# Designing a minibinder against TtgR

How can a small helical protein cover a surface that mixes greasy and charged side chains? This site on TtgR, a bacterial transcriptional regulator, sets leucines and aromatic rings beside arginines and a glutamate, so a binder has to bury nonpolar surface without stranding charges.

Target sequence: MDGGFDNVRVLVIAQTLGVTRGSFYWHFNDHADLVSSLIERWRKREVELDRALQLDATEDPKADLEHLLEAALAHAGADLENMRFELALRGLGRRDPVVAKMLVEVDAARMALFEDKFLRLTDDPKTAEELAVLFYLAIVGSYQALSRPTSPPQAKDYLKGIITDYLIRRQVKT

Starting binder, 78 residues: SSDMESILSFIAKLTIEILADYREKKNGDPNVTEDDVDDMLAFVMSYVDEDSPEAVEHYERFAELLRAQYEKVKAEQQ

Predicted starting complex, target first:
């Protein structure tokens, strides 16, 4: 076990939980073992979500992407805890190369899902990749906008409409 | 409210899932017990700097969130 990586992860999560790094040895090998278990559990949840979205795919590429967008925006307000935990992991990843690599892998899986759905729509891998990037950025931006206390009650439907219109419905099949 | 509250709540959810995974592997039964929760809380307490009021406050909040999550999961198993 590389003690250097474990010590960095232990320190960040210990600060989050208000614990010190020095007193754990009898249920887990150390605090780093608990931290690794939390991250792996989070990764498993993300993989299961991605798989559920793939299994729910429809025959119509536009409808499939609209369904994906609806699911993503439904989580914006309800899944703040998951997003805030992910933000903490991204902070840790700036100092821990192992965590950074895990985050890159999660991001790559998410982008591959979006690219596959846009490829079904556009039949052009370059356009699908570009639309997937814009789609992801639009979802993250919508999450930020919708989580504000001053968000108007119809903001979700408006943002969904804009994203659907510009990124999904305006795309021409070849 | 604070990002810390949301992070502690999510960690409590993940912790119950870890305990269920452990029970599934050990007994073939994912049902978490109150003793499992108490043992986890004792473990986490062993890391708390008792001279830090902030650390104690975070631990106490985590314990509340973990027990609440346990009760929610227990009710769903019935």
């Amino acid at each position: 076990m590389d003690g250097g990586f474990d010590n960095v992860r232990v320190l960040v999560i210990a600060q989050t939980l208000g614990v010190t790094r020095g007193s754990f040895y009898w249920h887990f090998n150390d605090h780093a073992d608990l931290v690794s278990s939390l991250i792996e559990r989070w990764r498993k949840r993300e993989v299961e979500l991605d798989r559920a979205l793939q299994l729910d795919a429809t025959e119509d590429p536009k409808a499939d992407l609209e369904h994906l967008l609806e699911a993503a925006l439904a989580h914006a307000g309800a899944d703040l805890e998951n997003m805030r935990f992910e933000l903490a992991l991204r902070g840790l990843g700036r100092r821990d190369p192992v965590v950074a690599k895990m985050l890159v892998e999660v991001d790559a899986a998410r982008m591959a899902l979006f690219e596959d759905k846009f490829l079904r729509l556009t039949d052009d891998p370059k356009t699908a990749e570009e639309l997937a990037v814009l789609f992801y950025l639009a979802i993250v931006g919508s999450y930020q906008a919708l989580s504000r206390p001053t968000s108007p009650p119809q903001a979700k439907d408006y943002l969904k409409g804009i994203i659907t219109d510009y990124l999904i419905r305006r795309q021409v099949k070849t | 409210s604070s990002d810390m509250e949301s992070i502690l709540s999510f960690i409590a959810k993940l912790t119950i899932e870890i305990l269920a995974d452990y029970r599934e592997k050990k007994n073939g039964d994912p049902n978490v017990t109150e003793d499992d929760v108490d043992d986890m809380l004792a473990f986490v307490m062993s890391y708390v700097d008792e001279d830090s009021p902030e650390a104690v406050e975070h631990y106490e909040r985590f314990a509340e969130l973990l027990r609440a999550q346990y009760e929610k999961v227990k009710a769903e198993q019935q």

Every structure here, and every gain, loss or tie, is estimated by computation rather than measured. Each mutant is made from and compared with the reference, the best design so far. All edits are to the binder.

## Leucine in place of Met4 and Thr15

What do two leucines in the first helix do?

Prediction: Computed binding goes up, and this mutant becomes the reference. Thr15 only grazes the target's Leu38, whereas Leu15 rests against it, plausibly a better nonpolar match. Position 4 has no lasting contact either way. The binder also shifts, so the credit is uncertain.

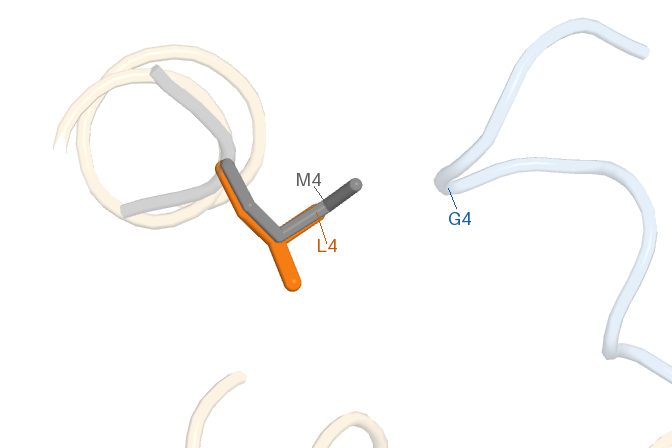
Leucine in place of Met4 near the target's Gly4, with the old binder overlaid on the new pose; old side chains are gray, new ones orange and target residues blue. In every panel, a dashed line is a polar contact in that particular model; a bond that most other predictions lack is treated as absent in the text.

## Alanine in place of Ser6 and Ile11

What follows from trimming two side chains?

Prediction: The pair is expected to hurt. Ala6 cannot make serine's hydrogen bond to the target's Arg84, and Ala11 hardly reaches the target's Leu38 and Phe85, which isoleucine covers. The pose moves, and either loss could matter.

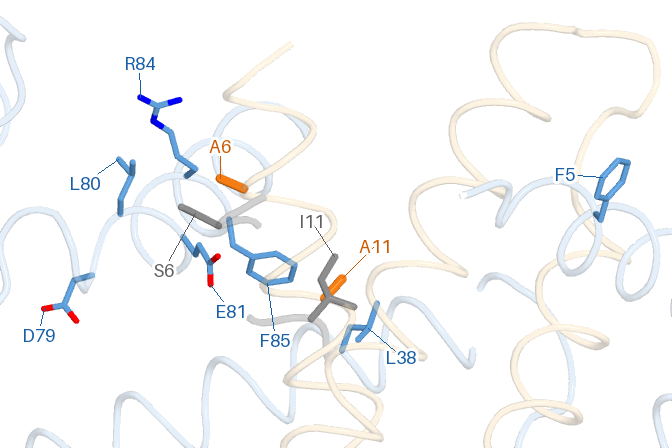
Alanine in place of Ser6 and Ile11, with the target's Leu38, Glu81, Arg84 and Phe85.

## Methionine in place of Leu4, glutamine in place of Phe10, lysine in place of Tyr22

How does the binder fare without two of its rings?

Prediction: It is more likely to bind, by the model, and becomes the reference. Gln10 gives up phenylalanine's contacts with the target's Trp42 and Arg45 but hydrogen-bonds to its Asn82. Lys22 trades the target's Trp26 for Phe28 and hydrogen-bonds to the backbone of its His27. These polar bonds may outweigh the lost rings. The restored Met4 makes no steady contact.

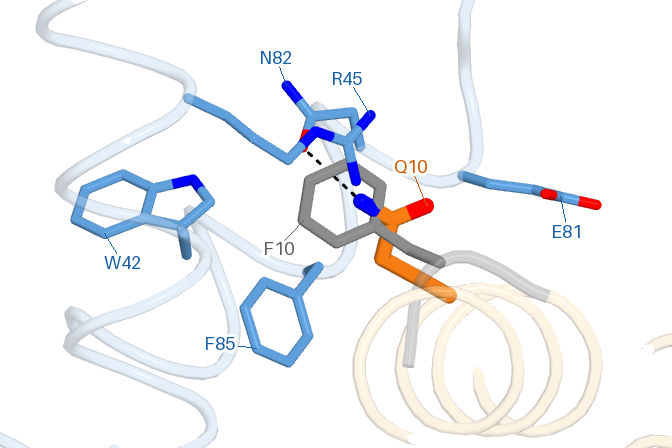
Glutamine in place of Phe10, with the target's Trp42, Arg45, Glu81, Asn82 and Phe85.

## Glutamate in place of Asp3, alanine in place of Ser9, leucine in place of Met40

Do three modest edits matter?

Prediction: Together they are predicted to be advantageous, and all carry forward. Glu3 reaches the target's Pro149 but loses aspartate's salt bridge to its Arg84. Ala9 touches the target's Glu81 without serine's hydrogen bond, and Leu40, like methionine, meets the target's Phe28. The contacts hardly explain the gain, though alanine may steady the helix.

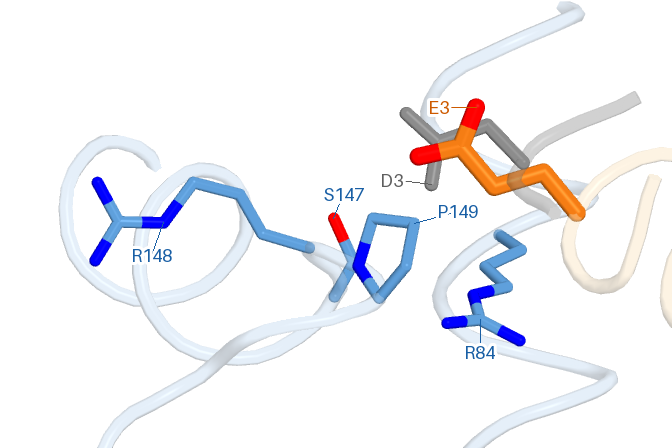
Glutamate in place of Asp3, with the target's Arg84 and Pro149.

## Arginine in place of Lys13, valine in place of Ile18

What comes of a larger base and a smaller branched residue?

Prediction: The edits are predicted to boost binding, giving a new reference. Arg13 keeps the salt bridge to the target's Glu81 but nears its like-charged Arg45. Val18 holds the target's Phe28, Ser37 and Arg41 while releasing Leu38. Nothing here clearly accounts for the improvement.

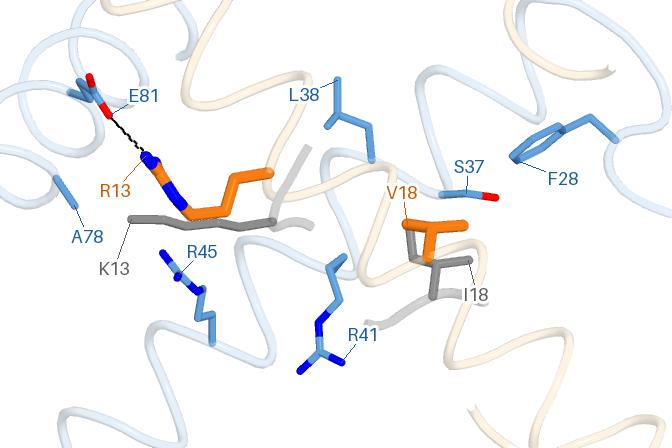
Arginine in place of Lys13 and valine in place of Ile18, with the target's Phe28, Arg41, Arg45 and Glu81.

## Isoleucine in place of Leu14 and Val18

Are these aliphatic side chains interchangeable?

Prediction: Computed binding goes down. Both positions keep their partners, with Ile14 against the target's Leu38, Arg41, Trp42 and Phe85. Branching next to the backbone may suit that pocket less well, or the extra bulk at 18 may be at fault.

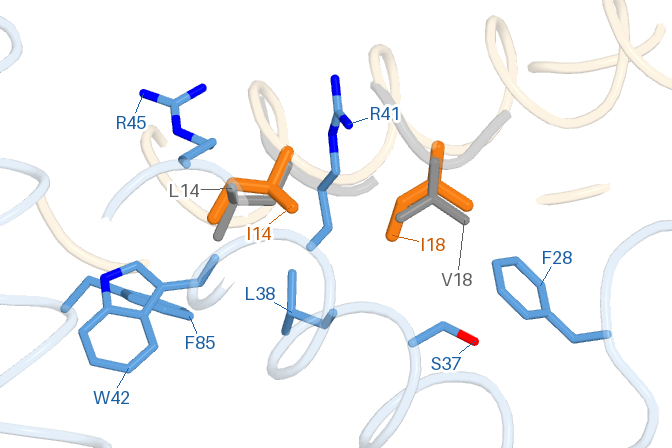
Isoleucine in place of Leu14 and Val18, with the target's Phe28, Leu38, Arg41, Trp42 and Phe85.

## Leucine in place of Ala9, methionine in place of Ile11

What do longer nonpolar side chains bring?

Prediction: They are expected to hurt. Leu9 still meets only the target's Glu81, a poor partner for a greasy group, and Met11 keeps the target's Leu38 and Phe85. The binder shifts and its Glu3 leaves the target's Pro149, suggesting a disturbed fit.

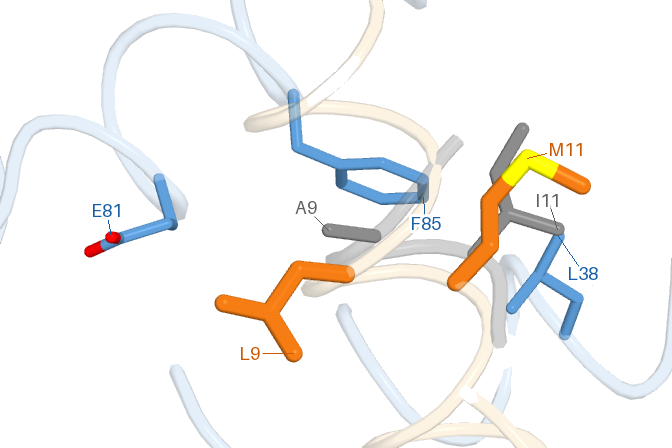
Leucine in place of Ala9 and methionine in place of Ile11, with the target's Leu38, Glu81 and Phe85.

## Methionine in place of Glu3, leucine in place of Asp21

What happens when two acids turn nonpolar?

Prediction: The pair is predicted to be tolerated, with no clear change, so the reference stays. Met3 keeps the target's Arg84 but loses Pro149, and Leu21 lies against the target's Arg41 where aspartate forms a salt bridge. In the shifted pose, nonpolar contact may compensate.

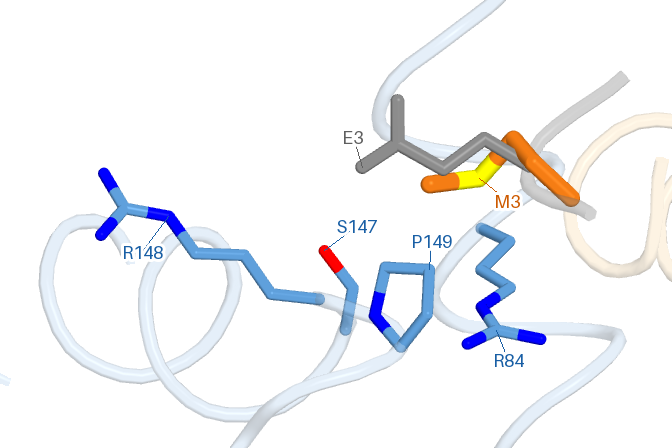
Methionine in place of Glu3, with the target's Arg84 and Pro149.

## Tryptophan in place of Glu3, glutamate in place of Gln10, tyrosine in place of Phe43

How do a big ring, an acid and a hydroxyl combine?

Prediction: They are predicted to be severely damaging. Glu10 pairs with the target's Arg45, but loses the hydrogen bond to Asn82 and sits near the like-charged Glu81, a plausible cost. Tyr43, in the second helix, drops the target's Asp30. New hydrogen bonds to the target's backbone, from Trp3 to Ser147 and from Tyr43 to His31, do not rescue the shifted pose.

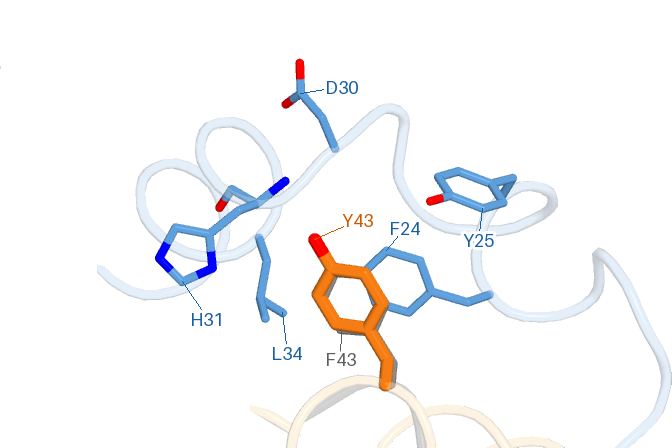
Tyrosine in place of Phe43, with the target's Phe24, Asp30, His31 and Leu34.

## Lysine in place of Gln10, aspartate in place of Phe43

What about one new charge on each helix?

Prediction: This mutant is far less likely to bind, by the model. Lys10 still hydrogen-bonds to the target's Asn82 but approaches its positive Arg45. Phe43 lies among the target's Phe24, Asp30, His31 and Leu34, and aspartate retains only Phe24. Repulsion and lost packing may both contribute.

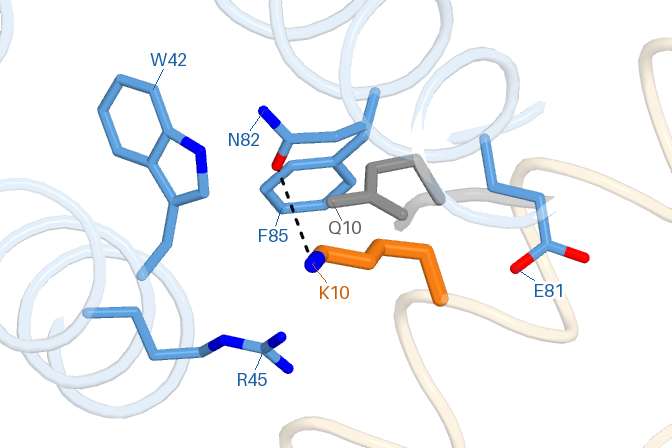
Lysine in place of Gln10, with the target's Arg45, Glu81, Asn82 and Phe85.

## Histidine in place of Gln10, leucine in place of Glu17, proline in place of Asp39

Where does this trio leave the binder?

Prediction: Computed binding goes down sharply. His10 preserves glutamine's contacts, so suspicion falls elsewhere. The binder's Leu17 forfeits salt bridges to the target's Arg41 and Arg45. Pro39 gains contact with the target's Val19 but may distort the second helix.

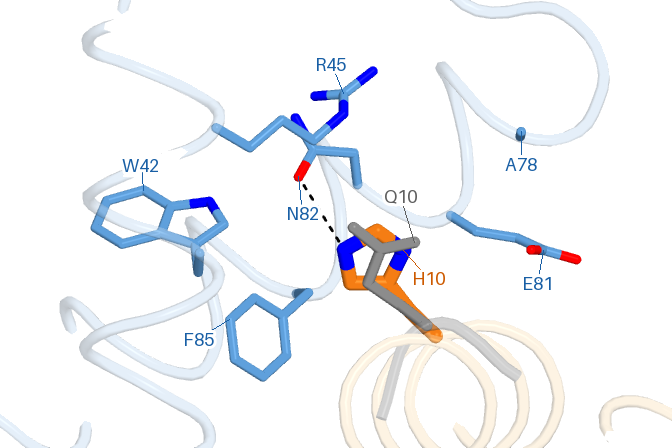
Histidine in place of Gln10, with the target's Glu81, Asn82 and Phe85.

## Asparagine in place of Ser2, glutamate in place of Ser6

What if two serines grow?

Prediction: The edits are predicted to diminish binding. Glu6 forms a salt bridge with the target's Arg84, but position 2 loses its backbone hydrogen bond to that arginine, and the binder's Glu3 loses the target's Pro149. Larger residues may unseat this end of the helix.

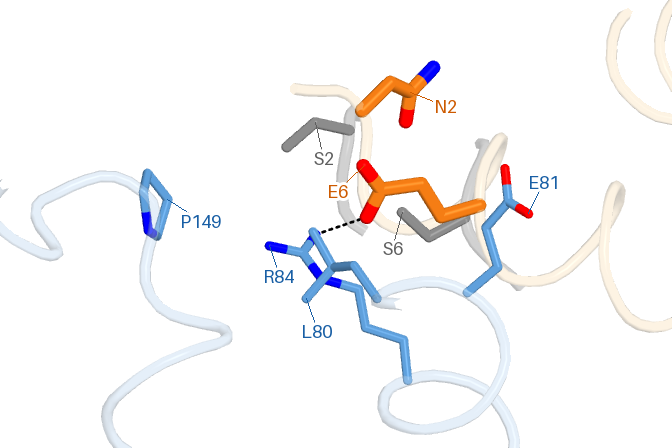
Asparagine in place of Ser2 and glutamate in place of Ser6, with the target's Glu81, Arg84 and Pro149.

## Asparagine in place of Ser6, lysine in place of Arg13

Do edits that conserve charge make a difference?

Prediction: These are expected to hurt. Asn6 keeps the hydrogen bond to the target's Arg84 and adds its Leu80, while Lys13 still pairs with the target's Glu81 and avoids Arg45. The cause is unclear, although the binder's Glu3 again loses the target's Pro149.

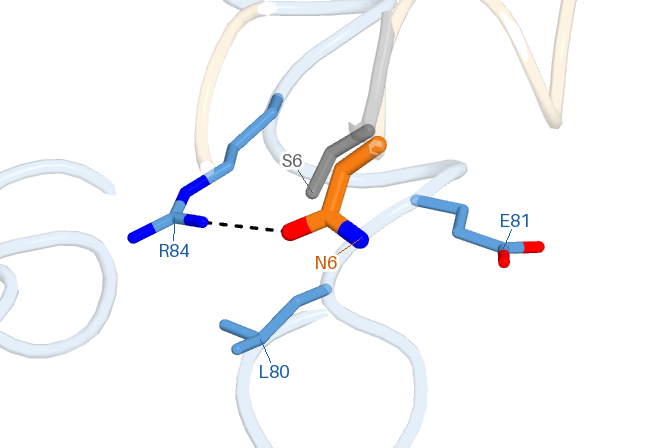
Asparagine in place of Ser6, with the target's Leu80, Glu81 and Arg84.

## Histidine in place of Arg13 and Phe43, valine in place of Lys22

What is the effect of two imidazoles and a valine?

Prediction: The combination is predicted to be damaging. His13 loses the salt bridge to the target's Glu81, and Val22 loses the hydrogen bond to the backbone of its His27. His43 hydrogen-bonds to the target's His31 but abandons Asp30 and Leu34. The pose shifts, and any of these losses could count.

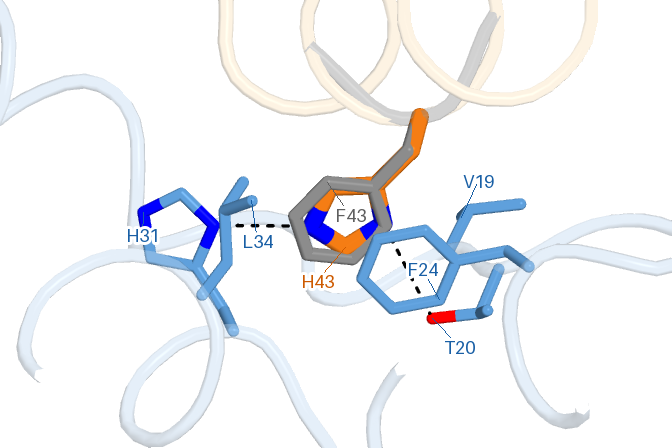
Histidine in place of Phe43, with the target's Phe24, His31 and Leu34 and the old binder overlaid on the new pose.

## Glycine in place of Asp21, tryptophan in place of Phe43

What results from the smallest and largest residues together?

Prediction: The mutant is much less likely to bind, by the model, which cannot place it reliably. Glycine cannot form the salt bridge to the target's Arg41 and may loosen the helix, while tryptophan may overfill phenylalanine's site. Without a trustworthy structure, both ideas are conjecture.

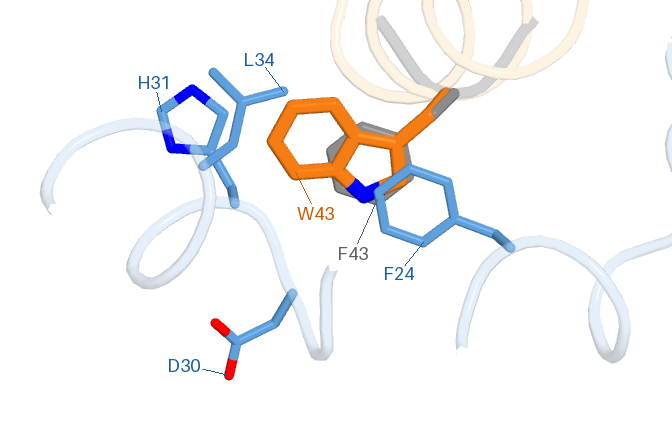
Tryptophan in place of Phe43, overlaid on the reference pose, with the target's Phe24, Asp30, His31 and Leu34.

## What the target wants

The best design is the reference that gains Arg13 and Val18, and it also carries Glu3, Ala9, Gln10, Leu15, Lys22 and Leu40. Its predicted binding is far better than the starting binder's, and its interface is modelled with confidence.

Final binder: SSEMESILAQIARLLIEVLADKREKKNGDPNVTEDDVDDLLAFVMSYVDEDSPEAVEHYERFAELLRAQYEKVKAEQQ

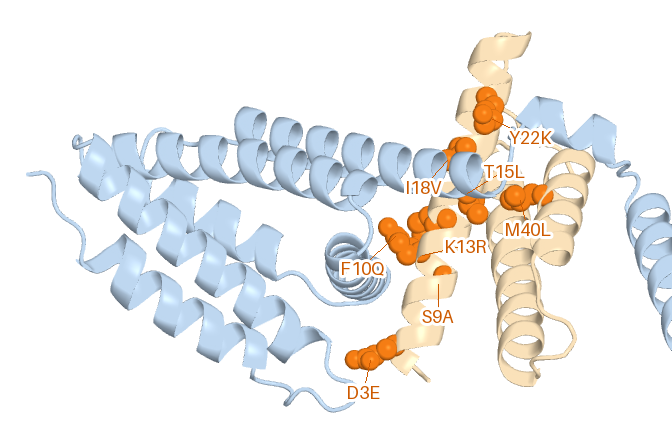
The final complex, with the target pale blue, the binder pale orange and side chains that differ from the start as orange spheres.

Because the edits come in groups, individual preferences are inferences. The predictions favor an aliphatic face of Ile11, Leu14, Leu15 and Val18 over the target's Phe28, Leu34, Leu38 and Phe85, with the binder's Phe43 against the target's Phe24 and Leu34.

Around that face they favor matched polar groups: the binder's Ser6, Gln10, Arg13 and Lys22 meet the target's Arg84, Asn82, Glu81 and His27 backbone, respectively, and the binder's Glu17 bridges the target's Arg41 and Arg45. Binder positions 3 and 21 appear more forgiving.

They disfavor mutants that replace Ser6 or Phe43, enlarge Ala9, put glycine or proline in a helix, or place a charge at position 10, between the target's oppositely charged Arg45 and Glu81.